Side-chain replacements in an antibody Fv against a DUF2500 domain-containing protein

Target, a DUF2500 domain-containing protein from Bacillales: MRSWIANNASPLIKASSKAVTKRTEVWGGSGESSAHTSYYVTFEFEDGGRLELQVRDQDFGLIVEGDRGELLYQGTRFKSFDRVKQTEQLNF

Starting antibody Fv: VH: DVQLVESGGGLVQPGGSRKLSCAASGFSVSRGTMHWVRQAPEKGLEWVAYIRNIIPKIYYADTVKGRFTISRDNPKNTLFLQMTSLRSEDTAMYYCARDATPPGYQGELREVWGAGTTVTVSS VL: DIQLTQSPASLAVSLGQRVTISCRASESLTSLDYNFLQWYQQKPGQPPKLLIYAASNLASGVPARFSGSGSGTDFSLNIHPVEEDDIAMYFCQQDKSDSRTFGGGTKLEIK

Computed backbone of the complex, before any changes:
Amino acid sequence: MRSWIANNASPLIKASSKAVTKRTEVWGGSGESSAHTSYYVTFEFEDGGRLELQVRDQDFGLIVEGDRGELLYQGTRFKSFDRVKQTEQLNF
Amino acid sequence: DVQLVESGGGLVQPGGSRKLSCAASGFSVSRGTMHWVRQAPEKGLEWVAYIRNIIPKIYYADTVKGRFTISRDNPKNTLFLQMTSLRSEDTAMYYCARDATPPGYQGELREVWGAGTTVTVSS
Amino acid sequence: DIQLTQSPASLAVSLGQRVTISCRASESLTSLDYNFLQWYQQKPGQPPKLLIYAASNLASGVPARFSGSGSGTDFSLNIHPVEEDDIAMYFCQQDKSDSRTFGGGTKLEIK
């Protein structure tokens, strides 16, 4: 099944999360010219569950491992990560 | 299995103090957004306070700000609500709750509520 | 704080009929297509139970006869067909602001 169809049928989800790892995947390209890079961030939720999402290059550049914020996603489609600007917080 | 149990309610005079406890079992209070919600007799629900996990913030309703303090003791797996300068309008059933996490990833949490504990502020 | 106004405050209907409860917010609860609005059911003597999250998504174990709709400032909870088990208070709740708030509640009774 195409991910676009499954994602459109999925609910839009907002969840508190922490960016725990980032990775890239280089694919395509021949010896002549272009290769493509896909960007991925793994988010950890309050219950310790984790979800890796493909993100756009501009999102990837702004998200740092350890960043905390509100993640908005639909199925496997990343929508936004509204980052808390200070990552150090009072211990609660 | 998963349970929240409130305690520490009772009768208190206006201006007095009371500390409510919410003992959690089946999960860690450090792994969820935890809330206190109250309901005055024959009235609706009022949000009192919450403490968030991943985004470590505390929020209070304006009606209790400066008088109530939410906290948790992770080793004891217990959430607290310290109430001071109590008023008659604070008379209510106080519920402890944990937020659900929405479905769509591994490790989903469901919403959990306690049965409540009653605080009566009587002059 | 964002104020939520529910209507009606109470109603009584016959079994099998449709109920619509409305919730109006003092400012938009929609951001990036996400609706920061939940519906709760509270039966007598029980704590509240989550029915609908993000305006339209059924919580786990909630019967399909419950549905939610709306965006912006106007939201609705629909129950069809109404069953005797649905006698309860119903509350909307917003989590767009840090100070979460509930609507005033709607009491549903069966004629």
């Amino acid at each position: 099944m195409r991910s676009w169809i499954a994602n459109n049928a999925s609910p839009l989800i907002k969840a508190s999360s922490k960016a725990v790892t980032k990775r890239t995947e280089v694919w395509g390209g021949s010896g002549e010219s272009s290769a493509h890079t896909s960007y991925y961030v793994t988010f950890e939720f309050e219950d310790g569950g984790r979800l890796e999402l493909q993100v756009r290059d501009q999102d990837f550049g702004l998200i740092v491992e350890g960043d905390r914020g509100e993640l908005l996603y639909q199925g496997t489609r990343f929508k936004s990560f509204d980052r808390v600007k200070q990552t150090e917080q009072l211990n609660f | 299995d998963v349970q929240l149990v409130e305690s520490g309610g009772g009768l208190v005079q206006p201006g007095g103090s009371r500390k409510l406890s919410c003992a959690a079992s089946g999960f860690s209070v450090s792994r969820g957004t935890m809330h206190w919600v109250r309901q005055a007799p024959e009235k609706g629900l009022e949000w009192v306070a919450y403490i968030r996990n991943i985004i470590p913030k505390i929020y209070y309703a304006d009606t209790v700000k400066g008088r109530f303090t939410i906290s948790r003791d992770n080793p004891k797996n217990t959430l607290f609500l310290q109430m001071t300068s109590l008023r008659s309008e604070d008379t209510a059933m106080y519920y402890c709750a944990r937020d659900a996490t929405p479905p769509g990833y591994q490790g989903e949490l469901r919403e959990v509520w306690g049965a409540g504990t009653t605080v009566t502020v009587s002059s | 704080d964002i104020q939520l106004t529910q209507s009606p405050a109470s109603l009584a209907v016959s079994l099998g009929q449709r109920v619509t409860i409305s919730c109006r917010a003092s400012e938009s609860l929609t951001s990036l297509d996400y609706n920061f609005l939940q519906w709760y059911q509270q039966k007598p003597g029980q704590p509240p139970k989550l029915l609908i999250y993000a305006a339209s998504n059924l919580a786990s174990g909630v019967p399909a006869r419950f549905s939610g709709s709306g965006s912006g400032t106007d939201f609705s909870l629909n129950i069809h067909p109404v069953e005797e088990d649905d006698i309860a208070m119903y509350f909307c709740q917003q989590d767009k602001s840090d100070s979460r708030t509930f609507g005033g509640g709607t009491k549903l009774e069966i004629k």

Binder residues carry the prefix H: (heavy chain) or L: (light chain), target residues carry none, and numbering is sequential along each chain. All structures and binding outcomes here were predicted by computer, not measured.

The starting site combined strands with an acidic loop. H:Thr33 hydrogen-bonded to Glu46 in that loop, and H:Tyr105 to Asp47. H:Arg52 bonded to Ser16 and Glu70, while H:Ile54 and H:Ile55 lay against the surface around Ser16. The light chain covered Leu12, Ile13, Lys14 and Leu72.

In the first design, H:p.Arg31Tyr + H:p.Ile55Lys + H:p.Pro56Arg, predicted engagement with the target faded sharply. No reliable binding arrangement emerged. H:Arg31 and H:Pro56 had only grazed the target, but H:Ile55 had rested on Ser16, Gly69, Glu70 and Val84, where burying a charge may have been costly. The starting sequence remained the current lead.

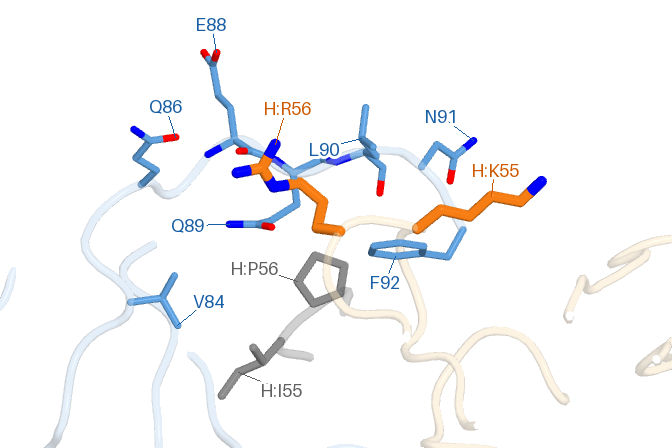
H:p.Ile55Lys + H:p.Pro56Arg on the earlier pose near Val84, Glu88 and Gln89, with old side chains gray, new ones orange and target residues blue. Here and below, any dashes link polar atoms that lie close in one sampled model; some don't hold up in repeat predictions, and the text doesn't count them.

When the binder took on H:p.Asp99Ser + L:p.Leu32Asp + L:p.Phe36Tyr, the result was an improvement in predicted binding. L:Tyr36 kept the ring contact with Lys14 and added a hydrogen bond, although L:Asp95 lost its salt bridge to that lysine. L:Asp32 largely let go of Leu72, and neither side chain at H:99 made lasting contact. Elsewhere, H:Thr101 gained a hydrogen bond to Asp47 and H:Pro102 met Phe45. No replacement could be credited alone, and all three were carried forward in the current lead.

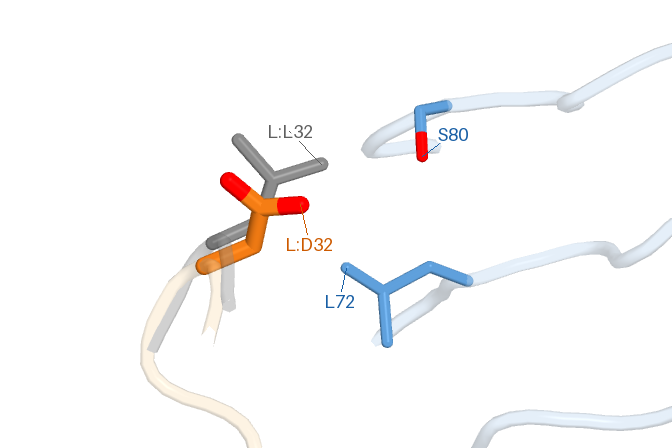
L:p.Leu32Asp beside Leu72 and Ser80.

Once L:p.Tyr36Arg was made, modelled recognition of the target deteriorated severely. The ring that had bonded to Lys14 was gone, and the antibody could not be placed with confidence. A positive side chain probably suited this lysine poorly.

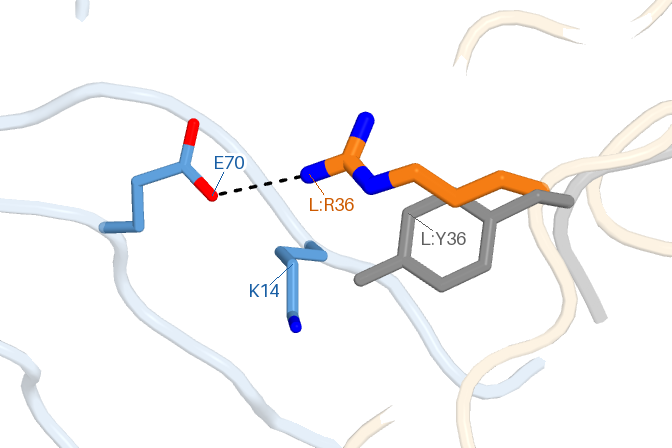
L:p.Tyr36Arg with Lys14 and Glu70.

Next, H:p.Arg31Leu + H:p.Pro56Leu + H:p.Pro103Trp was examined. Predicted binding was greatly diminished, with no dependable complex. H:Arg31 and H:Pro56 had been peripheral, whereas the backbone of H:Pro103 had hydrogen-bonded to Tyr73. Exchanging a rigid proline for a bulky indole may have disturbed that loop.

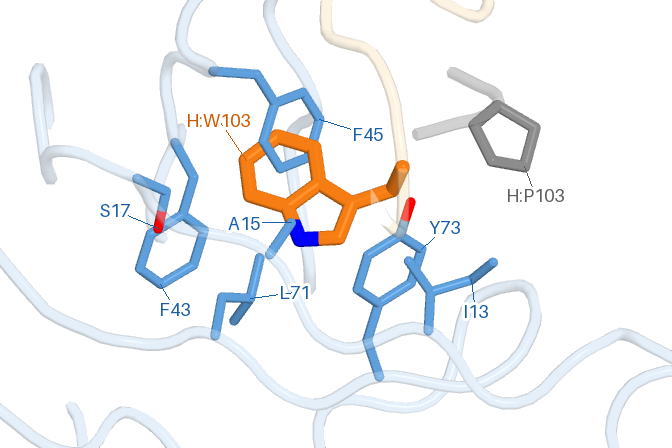
H:p.Pro103Trp on the earlier pose, among Ile13, Phe45 and Tyr73.

With H:p.Ile55Ser + H:p.Thr101Val + H:p.Pro103Ile in place, the binder was expected to bind far worse. The small H:Ser55 only brushed Val84 and Glu88, and H:Val101, lacking a hydroxyl, lost the bond to Asp47. H:Ile103 leaned on Phe45 and Asp47 instead of bonding to Tyr73. The antibody shifted, breaking hydrogen bonds from H:Thr33 to Glu46 and H:Arg52 to Ser16.

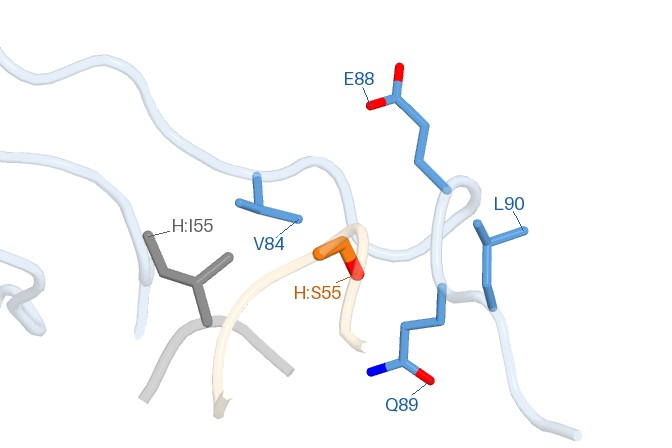
H:p.Ile55Ser near Val84 and Glu88, with the old binder laid onto the new pose.

Benchmarked against the current lead, H:p.Asn53Gly + H:p.Ile55Trp + L:p.Tyr34Gly ranked far lower for predicted binding. Its placement was uncertain. The glycines removed side chains that had touched Glu46 (H:Asn53) and Leu12, Ile13, Lys14 and Leu72 (L:Tyr34), while tryptophan may have crowded the space held by H:Ile55.

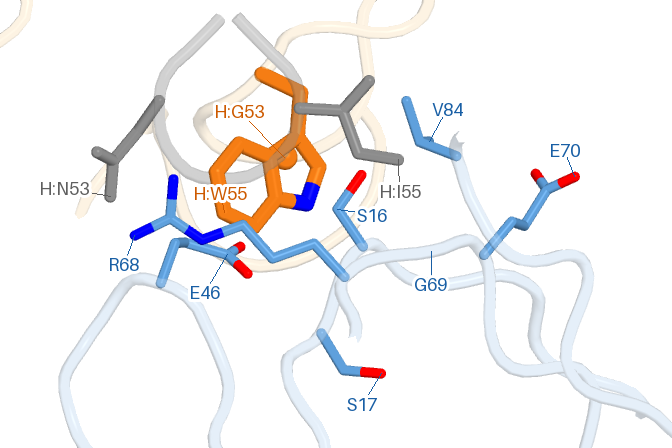
H:p.Ile55Trp + H:p.Asn53Gly with Ser16, Glu46, Glu70 and Val84.

The H:p.Arg52Tyr design's predicted engagement faded. Tyrosine still touched Ser16 but made neither arginine's hydrogen bond to it nor the salt bridge with Glu70. A new bond from H:Arg31 to the Asp47 backbone apparently did not compensate, suggesting that a positive hydrogen-bond donor suited H:52.

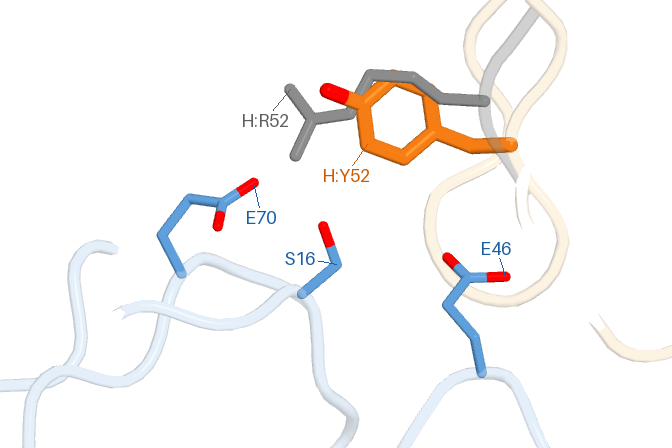
H:p.Arg52Tyr with Ser16, Glu46 and Glu70.

Taking on H:p.Glu111Met resulted in better predicted binding. Neither side chain touched the target steadily, so direct contacts did not explain the gain. The antibody shifted: H:Gly32 formed a backbone-to-backbone hydrogen bond with Glu46, H:Thr101 settled on Ala15 and H:Pro103 on Phe45. In exchange, H:Thr33 lost its backbone bond to Glu46, H:Ile54 its packing against Arg68 and H:Thr101 its bond to Asp47. The replacement may have acted through loop shape, and this design became the current lead.

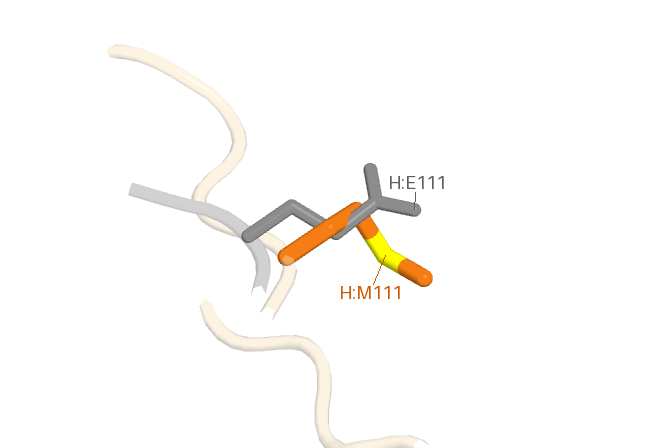
H:p.Glu111Met, with no target residue close enough to draw.

When H:p.Ile55Trp + H:p.Ile58Arg + H:p.Thr101Leu was introduced, computed recognition deteriorated markedly. Tryptophan reached Arg68 and Gln89 but left Glu70, and leucine added Ile13 to the Ala15 contact. Meanwhile, H:Arg58 gave up isoleucine's contact with Phe92, and H:Ile54 came off Phe45. These hydrophobic losses may have outweighed the added reach.

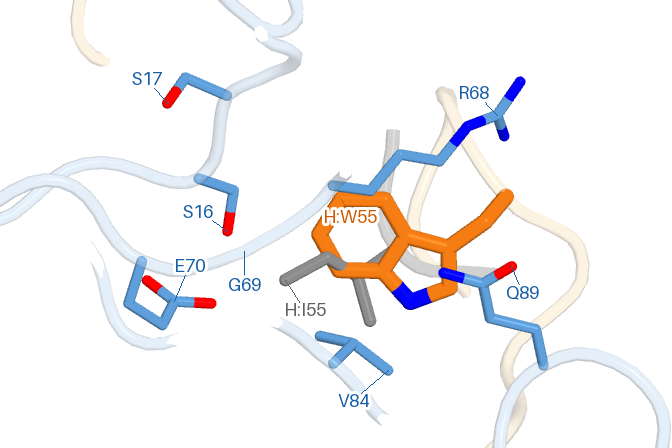
H:p.Ile55Trp among Ser16, Arg68, Val84 and Gln89.

The following design carried H:p.Thr33Gly + H:p.Tyr105Ser + L:p.Tyr36Arg. Modelled binding was greatly diminished. Glycine lost the hydrogen bond to Glu46, and serine lost tyrosine's contacts with Arg2, Leu51, Gly75 and Thr76. L:Arg36 found a salt bridge with Glu70 but sat close to Lys14, consistent with the repulsion suspected earlier.

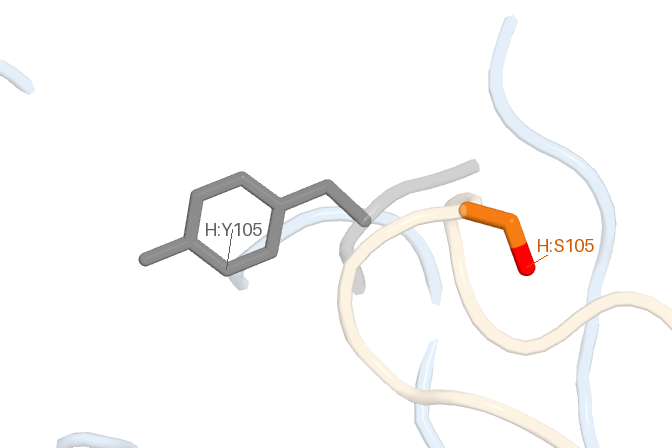
H:p.Tyr105Ser, with the old binder laid onto the new pose and no target residue near enough to draw.

With H:p.Thr33His + H:p.Ile55Thr + H:p.Gln106Leu in place, the binder was predicted to bind much worse. Histidine touched Glu46 without threonine's hydrogen bond, H:Asn53 stopped resting on that glutamate, and H:106 lost its faint contacts. H:Thr55 kept most of isoleucine's contacts and hydrogen-bonded to Ser16 and Glu70, yet these new bonds did not rescue the combination.

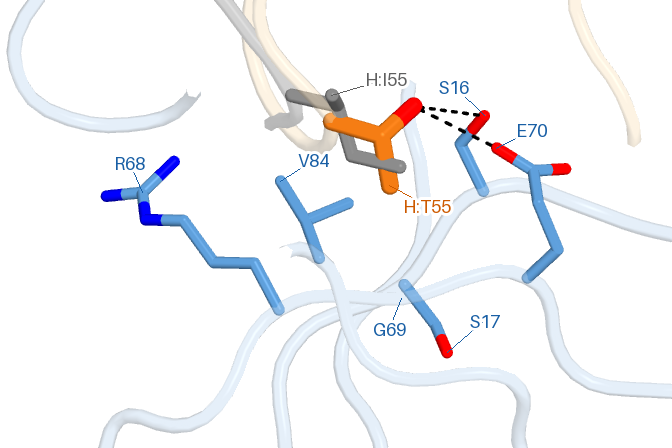
H:p.Ile55Thr with Ser16, Gly69, Glu70 and Val84.

Compared with the current lead, H:p.Gly32Lys + H:p.Ile54Thr + H:p.Thr101Ile ranked far lower for computed binding. No trustworthy complex formed. Lysine may have disrupted the close backbone approach of H:Gly32 to Glu46, and threonine offered less nonpolar surface where H:Ile54 had covered Ser16, Ser17, Phe45 and Glu46. The contribution of H:101, previously on Ala15, could not be separated.

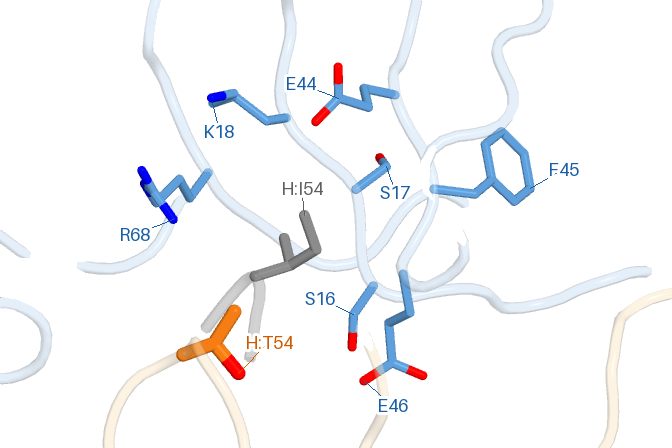
H:p.Ile54Thr on the earlier pose, near Ser17, Phe45, Glu46 and Arg68.

For H:p.Ser99Gly, modelled engagement faded steeply. Serine had only skimmed Glu46, yet without it H:Asn53 lost its hold on that residue and H:Ile58 left Phe92, although H:Pro103 regained its bond to Tyr73. Glycine's flexibility may have loosened the base of the third heavy-chain loop.

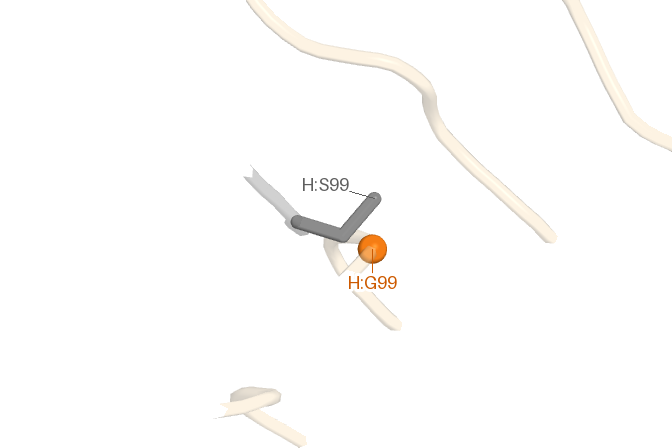
H:p.Ser99Gly, with no target residue within drawing range.

Giving the binder H:p.Pro103Trp alone resulted in a large loss of predicted binding. Proline had nestled against Phe45, Gly49, Arg50 and Leu51. Tryptophan made extensive contacts, including hydrogen bonds to Glu44 and, through its backbone, Arg68, but with the antibody docked differently. The indole probably did not fit the lead's arrangement.

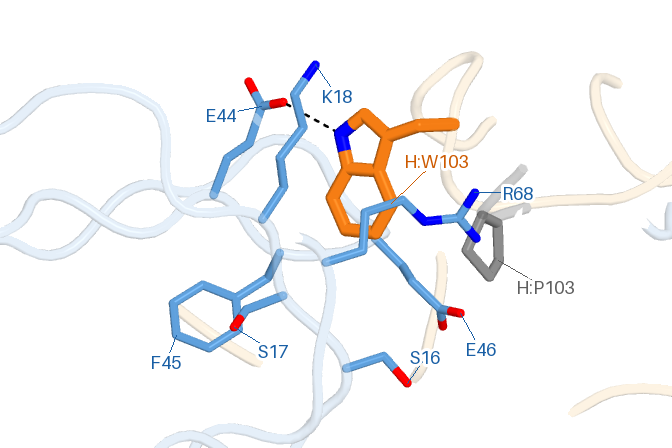
H:p.Pro103Trp near Glu44, Phe45 and Arg68, with the old binder laid onto the new pose.

After H:p.Asn53His + H:p.Lys57Ile + H:p.Pro103Gln was made, predicted recognition deteriorated drastically, leaving no credible docking. H:Lys57 had scarcely reached Phe92. Likelier causes were the loss of H:Asn53, which had bonded to the Glu46 backbone, or a flexible polar chain where proline had met Phe45 and Leu51.

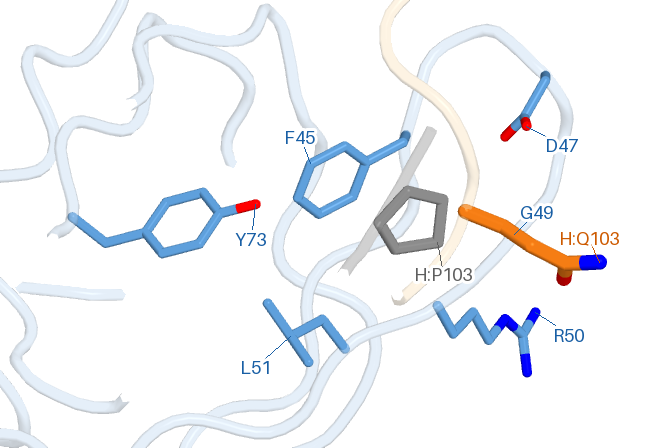
H:p.Pro103Gln on the earlier pose, beside Phe45, Gly49, Arg50 and Leu51.

Then H:p.Thr33Gln + H:p.Pro102Arg + H:p.Pro103Phe was examined. Computed binding was strongly diminished, and the geometry was unresolved. Glutamine may have been too long to reproduce threonine's bond to Glu46. H:Pro102 had made only light contact, but removing both prolines could have relaxed the loop that held H:Pro103 against Phe45.

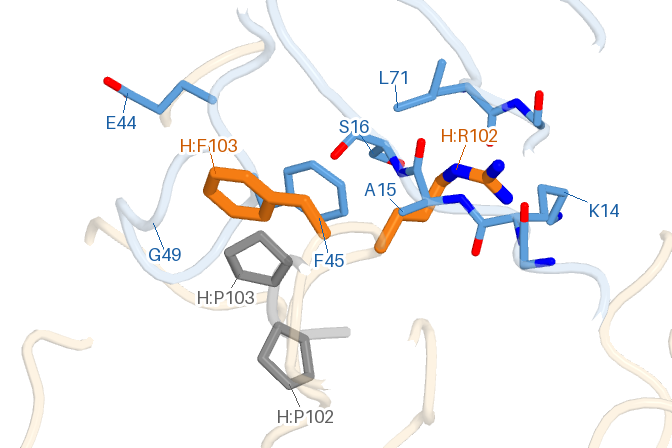
H:p.Pro103Phe + H:p.Pro102Arg on the earlier pose, near Ile13, Ala15 and Phe45.

With H:p.Lys57Arg + H:p.Ala100Gly + L:p.Tyr34Thr in place, the binder was expected to bind far more weakly. It found no well-defined position. H:Lys57 and H:Ala100 had been marginal contacts, whereas L:Tyr34 had spanned Leu12, Lys14 and Leu72. Threonine was probably too short to do likewise, and glycine may have added unhelpful flexibility.

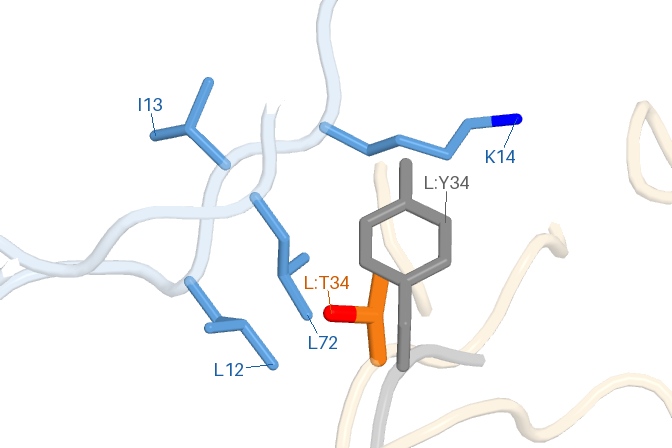
L:p.Tyr34Thr on the earlier pose, with Leu12, Ile13, Lys14 and Leu72.

The best design overall carried H:p.Asp99Ser + H:p.Glu111Met + L:p.Leu32Asp + L:p.Phe36Tyr. Its predicted binding was far better than that of the start, and its interface was modelled with moderate confidence.

Final sequence: VH: DVQLVESGGGLVQPGGSRKLSCAASGFSVSRGTMHWVRQAPEKGLEWVAYIRNIIPKIYYADTVKGRFTISRDNPKNTLFLQMTSLRSEDTAMYYCARSATPPGYQGELRMVWGAGTTVTVSS VL: DIQLTQSPASLAVSLGQRVTISCRASESLTSDDYNYLQWYQQKPGQPPKLLIYAASNLASGVPARFSGSGSGTDFSLNIHPVEEDDIAMYFCQQDKSDSRTFGGGTKLEIK

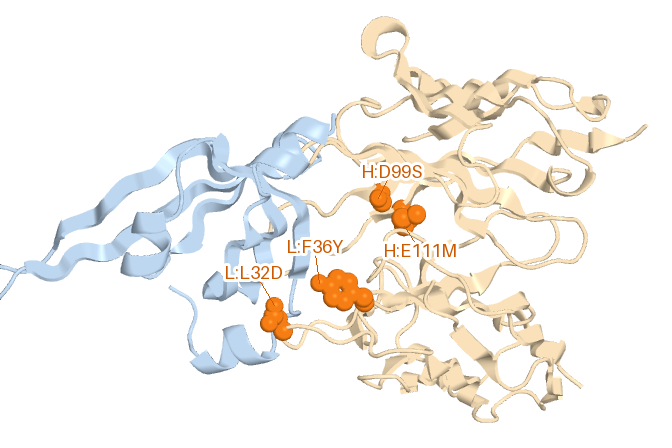
The whole final complex, with the target pale blue, the binder pale orange and side chains that differ from the start as orange spheres.

The predictions favored a binder that held Glu46 with compact hydrogen-bonding residues (H:Gly32, H:Thr33 and H:Asn53) and met Ser16 and Glu70 with a positive H:Arg52. They favored branched nonpolar side chains at H:54, H:55 and H:58, a compact proline at H:103 against Phe45, and tyrosines at H:105, L:34 and L:36. Methionine at H:111 and serine at H:99 were preferred despite little direct contact. Only H:52, H:99, H:103, H:111 and L:36 were probed singly, so the other preferences were less certain. The predictions argued against positive charge beside Lys14, bulk at H:103, glycine at H:99 and trading an established fit for new contacts.